The target was an HTH hxlR-type domain-containing protein from Alphaproteobacteria: MEVSPALTDPTNPMHADCPGRDVFKLITGRWTLLILWSLKSGTLRFFQIRDQVEGVSERVLSSALKDLCRHGLISRHVEPSVPPKVSYSLTPCGAGLLDVMGQITGWIASELDTIEAAKRRYDES

The starting design was a 64-residue minibinder: SPRITRALQAVFSAMISVFFLLQKRAAREAGLDDDEGVDEKLEAALDALDAAPENYERVLEEES

A model of the two together, with the target as the first chain:
Amino acid sequence: MEVSPALTDPTNPMHADCPGRDVFKLITGRWTLLILWSLKSGTLRFFQIRDQVEGVSERVLSSALKDLCRHGLISRHVEPSVPPKVSYSLTPCGAGLLDVMGQITGWIASELDTIEAAKRRYDES
Amino acid sequence: SPRITRALQAVFSAMISVFFLLQKRAAREAGLDDDEGVDEKLEAALDALDAAPENYERVLEEES
């Protein structure tokens, strides 16, 4: 399949055919958000992630983990044991996404009363 | 474009809802919250997150 030659604005990741759009599609996926959330507590084995991410099949989880590793949001670790033990953790990039989302929800929670009061004052004027 | 803006807002709304509900579920598991409806709300928000990015992609392609 040919990639469209149309150039999108590199500063607007929401335009078609730009690398930012691929990132946008990844980070808005349900399995991405659930997997990253499960890893907030630290390094987890595959089965631990599967247990925390309800409803995910092993095939889907395996594919999602590979994709997240490929994009650098999580790291895969192999412990030298018999048999080898595989685990996953957030990278700074993956942790950064969760931090941004937490800052948004935190800001809303902390400013809600102030914003509602301002709305009431505007509506009463 | 108003269509593009609305579609993008739906994506961010769903993402914010999912994160808020994940935080709320974690609080319940820690004994700090007792919202028995959180699991159903989270599933609804995840369903919205499944749909909204696909609609956004479609709108972008139709308007490009």

The site was largely helical. Binder helix 1 lay along a greasy stretch formed by the target's F24, L33, W37, L98, M101 and I104, while helix 2 faced its positively charged R21, K25 and R30. Both helices touched target T28. All structures and outcomes here were predictions, with no measured affinities behind them.

Round one paired L49K+E57R, and predicted affinity was much lower. Binder L49 had rested against target T28, R30 and L33, while E57 had formed a salt bridge with target R21. The variant could not be placed reliably. Adding positive charges beside the target's arginines probably caused repulsion, though neither mutation was tested alone.

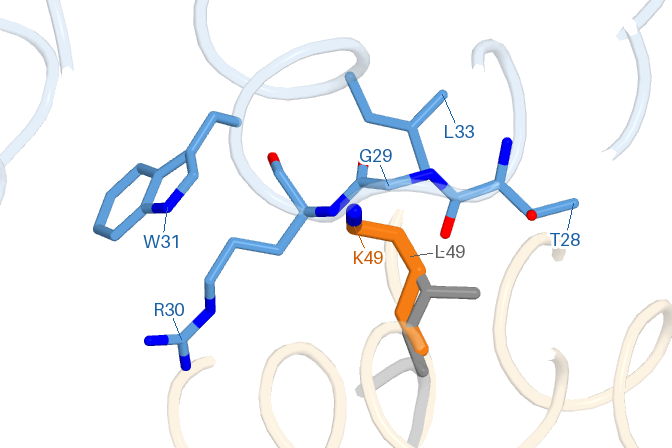
L49K is overlaid on the parent's pose near target T28, R30 and L33, with the old side chain gray, the new one orange and target residues blue. In every panel, a dashed line is a polar contact in that particular model; the text goes by what most predictions agree on, which may be fewer bonds.

In round two, E57F was predicted to bind better and became the parent. The salt bridge disappeared, but the new ring lay against target R21, F24 and K25, and binder F20 gained contact with target I108. Arginine and lysine have hydrocarbon stems beneath their charged tips, and together with an aromatic neighbor these plausibly made a good seat for phenylalanine.

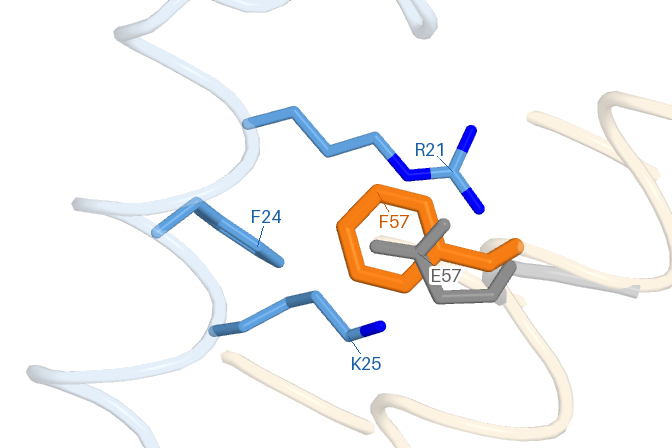
E57F is shown with target R21, F24 and K25.

Round three, D50Y, was predicted to destabilize the complex greatly. The aspartate had made a salt bridge with target R30, and with tyrosine no dependable binding arrangement emerged. A bulky, neutral ring was presumably a poor substitute for a compact counter-charge.

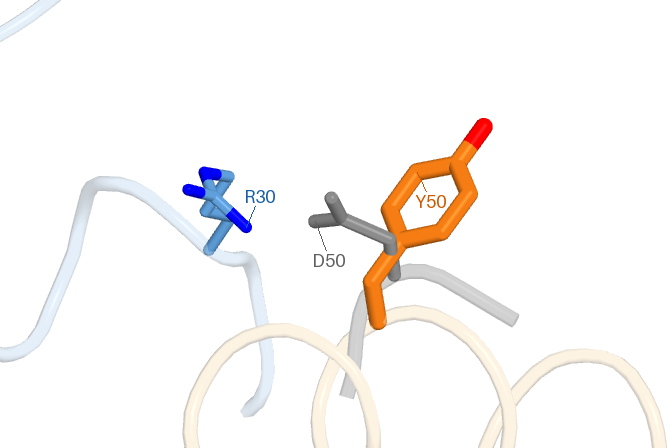
D50Y is shown with target R30.

With Q23T in round four, predicted affinity was lower. Glutamine had leaned on target W37 and hydrogen-bonded to target T105. Threonine only grazed the tryptophan and lost the bond, while binder F20 lost target T105 and I108. Although still polar, threonine was probably too short for the job.

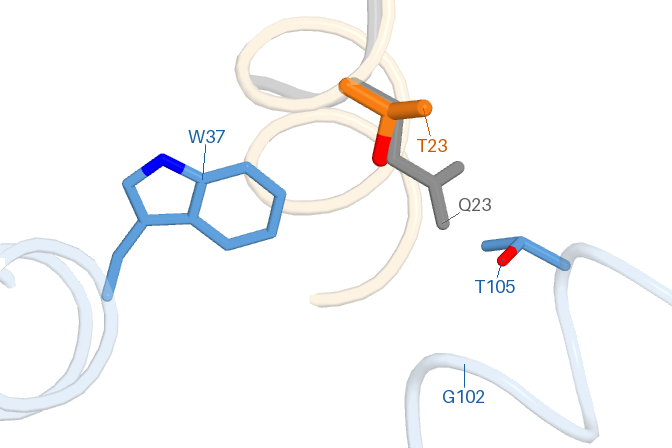
Q23T appears alongside target W37, G102 and T105.

Round five brought S1P, which was predicted to bind worse. Neither residue at this tip of the binder held a lasting contact with the target. Elsewhere, binder F20 and L49 lost contacts while V18 and D50 gained some, leaving no clear explanation.

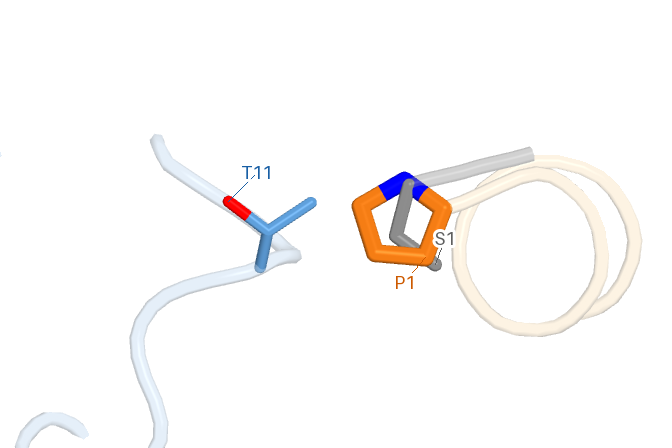
S1P is shown with target T11.

Round six tried S1T at the same position, and predicted affinity was again lower. Threonine found no stable partner either. Binder F20 lost target I108 and binder L49 lost target L33, but how the terminus might cause this was unclear.

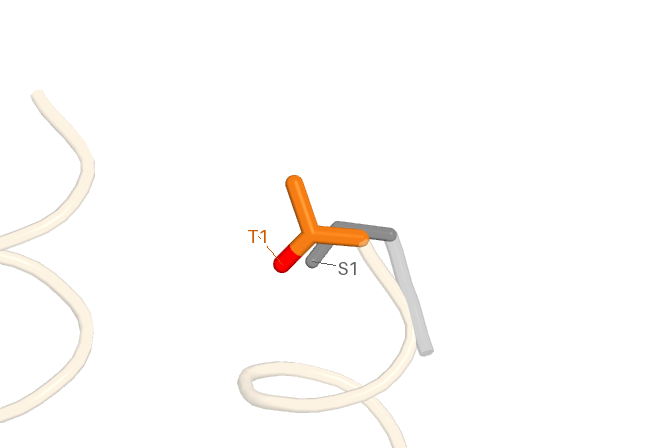
S1T is shown with no target residue near enough to draw.

In round seven, M15L was predicted to destabilize the complex. In the middle of helix 1, methionine had spanned target T28 and M101. Leucine kept the latter but traded T28 for target L33. Both side chains are hydrophobic, so shape was the likely issue: flexible, unbranched methionine can reach where leucine cannot.

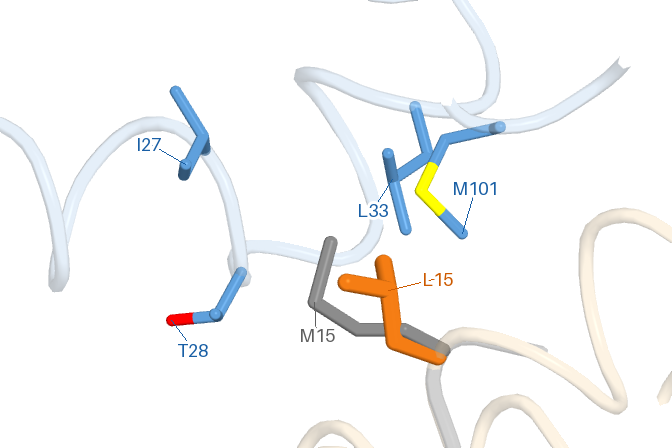
M15L appears among target I27, T28, L33 and M101.

Round eight, P53N, gave higher predicted affinity and joined E57F in the parent. Proline had simply rested on target T28, whereas asparagine hydrogen-bonded to both its side chain and its backbone. Binder F12 and L60 gained contacts, although L49 and F57 lost some. The hydrogen bonds were a likely source of the gain, and removing a proline may also have eased strain in helix 2.

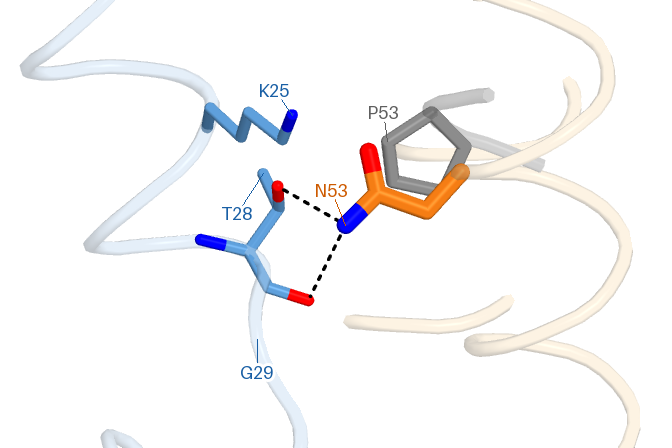
P53N is shown with target K25, T28 and G29.

In round nine, L22F was predicted to bind worse. Leucine on helix 1 had touched target W37, and phenylalanine reached target L33 and L34 as well. However, neighboring binder F19 left target G102 and T105 while gaining L33, and binder F12 lost target F24. The larger ring may have won its contacts by disturbing the rest of the helix.

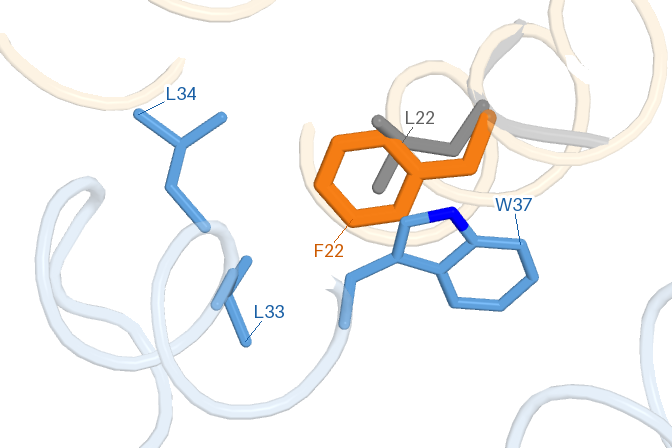
L22F is shown with target L33, L34 and W37.

Round ten, S1H, left predicted affinity essentially unchanged, and the parent stayed. Like serine, histidine made no persistent contact with the target, and the rest of the interface held steady.

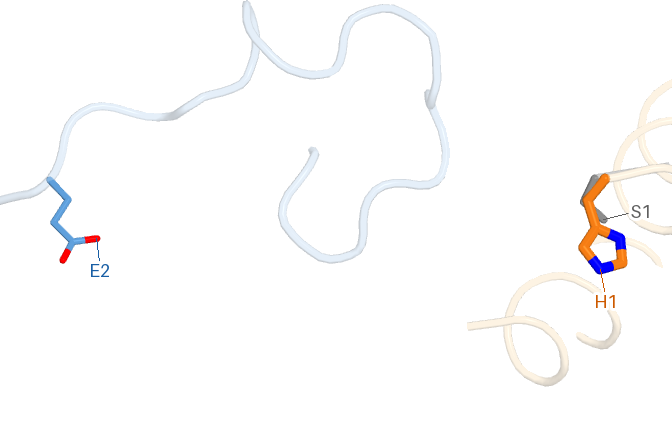
S1H is shown with target E2.

Round eleven combined L22I+E61D, which was predicted to stabilize the complex, and both mutations entered the parent. Isoleucine kept target W37 and added L33 and L34, as phenylalanine had, but this time binder F19 held on to its partners. Binder A26 also reached target W37. Near the end of helix 2, glutamate had only brushed target R21, whereas aspartate formed a salt bridge with it. The compact hydrophobic fit, the new charge pair or both could have been responsible.

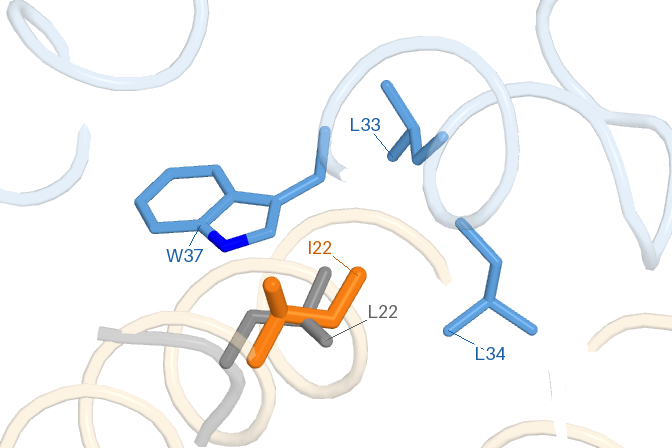
L22I appears beside target L33, L34 and W37.

For I22F+E43Q in round twelve, predicted affinity was much lower. Phenylalanine touched the same residues as isoleucine, but binder F19 lost target G102 and binder A26 lost target W37. Glutamine, meanwhile, reduced a salt bridge with target R30 to a hydrogen bond. Crowding would fit round nine, and losing the charge could have added to it, but their shares could not be separated.

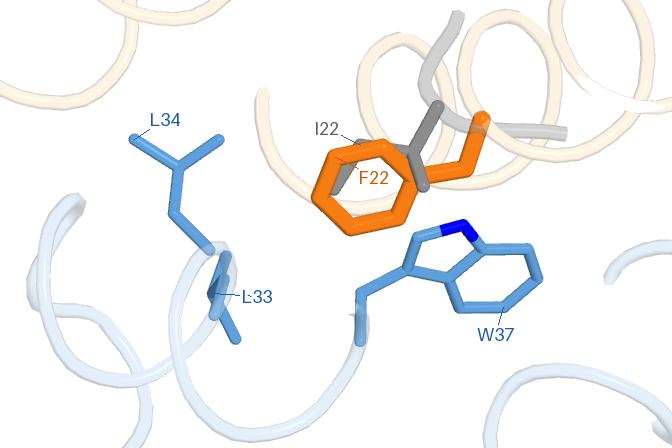
I22F is shown with target L33, L34 and W37.

Round thirteen's D47H was predicted to bind worse. Aspartate had formed another of the salt bridges to target R30, and histidine scarcely reached that arginine. No other contacts changed, which pointed to the lost negative charge, something histidine cannot supply.

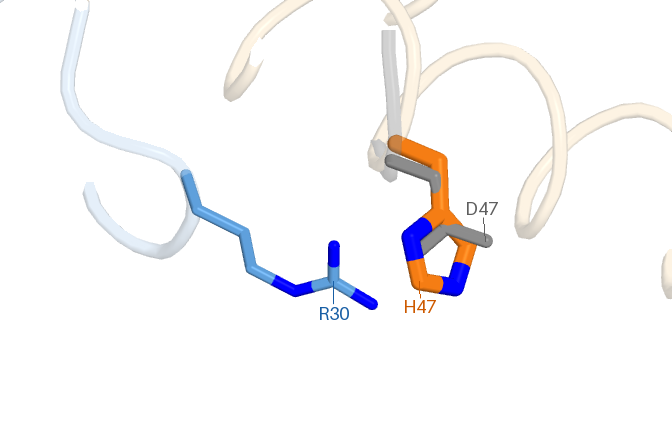
D47H appears beside target R30.

In round fourteen, L8M+A26L was predicted to destabilize the complex severely. Binder L8 had sat against target F24, but methionine met target T11 instead. Further along helix 1, leucine retained alanine's contact with target W37. Between them, binder M15 exchanged target I27 and L33 for T28, and binder F19 lost target L98. Either the lost anchor or the added bulk may have unseated the helix.

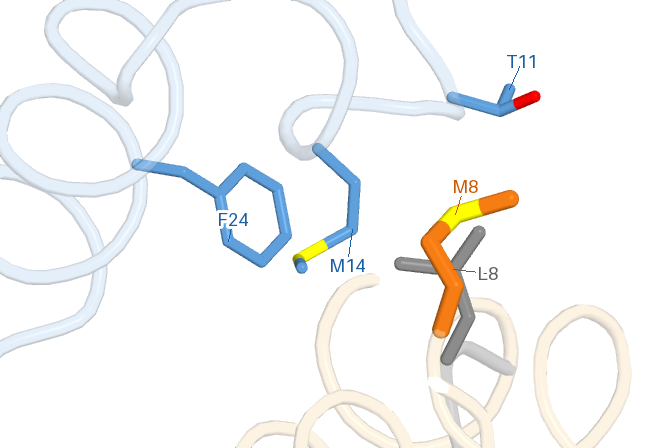
L8M is shown with target T11, M14 and F24.

Predicted affinity was lower with F57L in round fifteen. Phenylalanine had covered target R21, F24 and K25, while leucine managed only a glancing touch on the arginine. Taken with round two, this suggested that the patch needed a broad ring, and that hydrophobicity alone was insufficient.

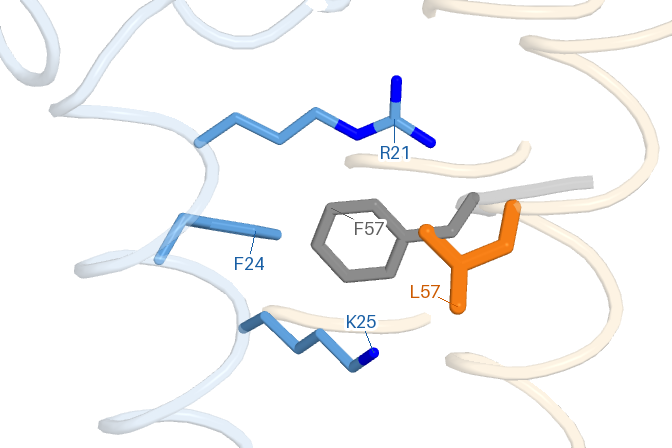
F57L appears alongside target R21, F24 and K25.

Round sixteen, L46V, was predicted to bind much worse. Valine still touched target R30 and L34, but the binder's backbone hydrogen bond to that arginine vanished, as did the salt bridge from binder E43. Valine is shorter, branches closer to the backbone and is less comfortable in helices, so it may have upset the geometry holding the arginine.

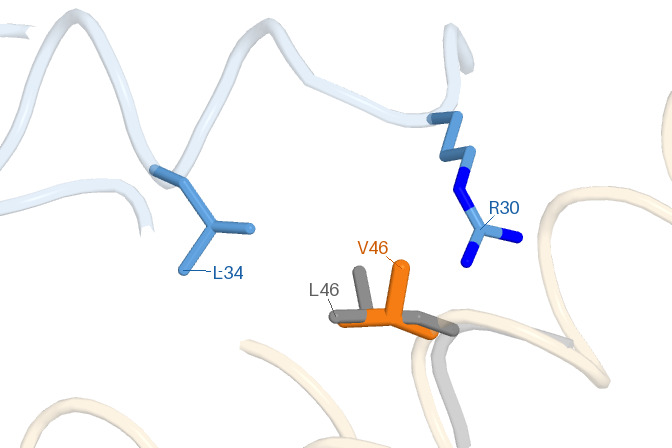
L46V is shown with target R30 and L34.

The best design was therefore the parent from round eleven, carrying L22I+P53N+E57F+E61D. It had a confidently modelled interface and was predicted to bind much better than the start: SPRITRALQAVFSAMISVFFLIQKRAAREAGLDDDEGVDEKLEAALDALDAANENYFRVLDEES

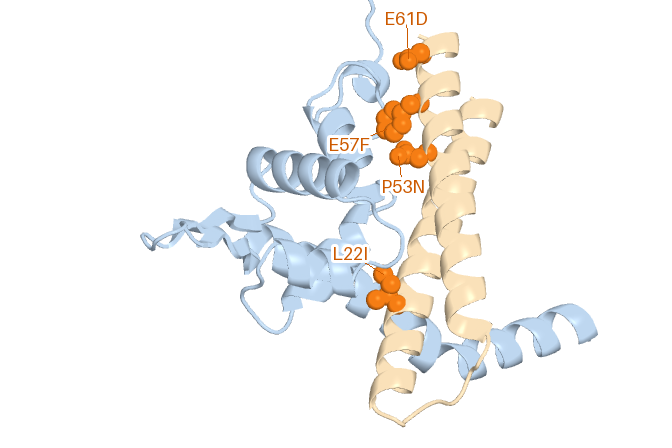
The final complex is shown with the target pale blue, the binder pale orange and the side chains changed by L22I+P53N+E57F+E61D as orange spheres.

So what did this target want? On binder helix 1, the predictions favored a carefully sized hydrophobic face: L8, V11 and F12 against target F24, then flexible M15 and aromatic F19 against target L33 and M101. Around target W37, the best design placed compact I22 and small A26, with Q23 long enough to hydrogen-bond to target T105.

On binder helix 2, they favored acidic E43, D47 and D50, together with L46, around target R30. They also favored a hydrogen-bonding asparagine at binder position 53 facing target T28, and an aromatic ring at 57 over target R21, F24 and K25. Binder D61 paired with target R21, though it was only tested together with I22.

The predictions argued against removing the acids around target R30, shortening binder Q23 or L46, putting phenylalanine at binder position 22, or adding positive charges together at 49 and 57. Nothing tried at the binder's first residue helped.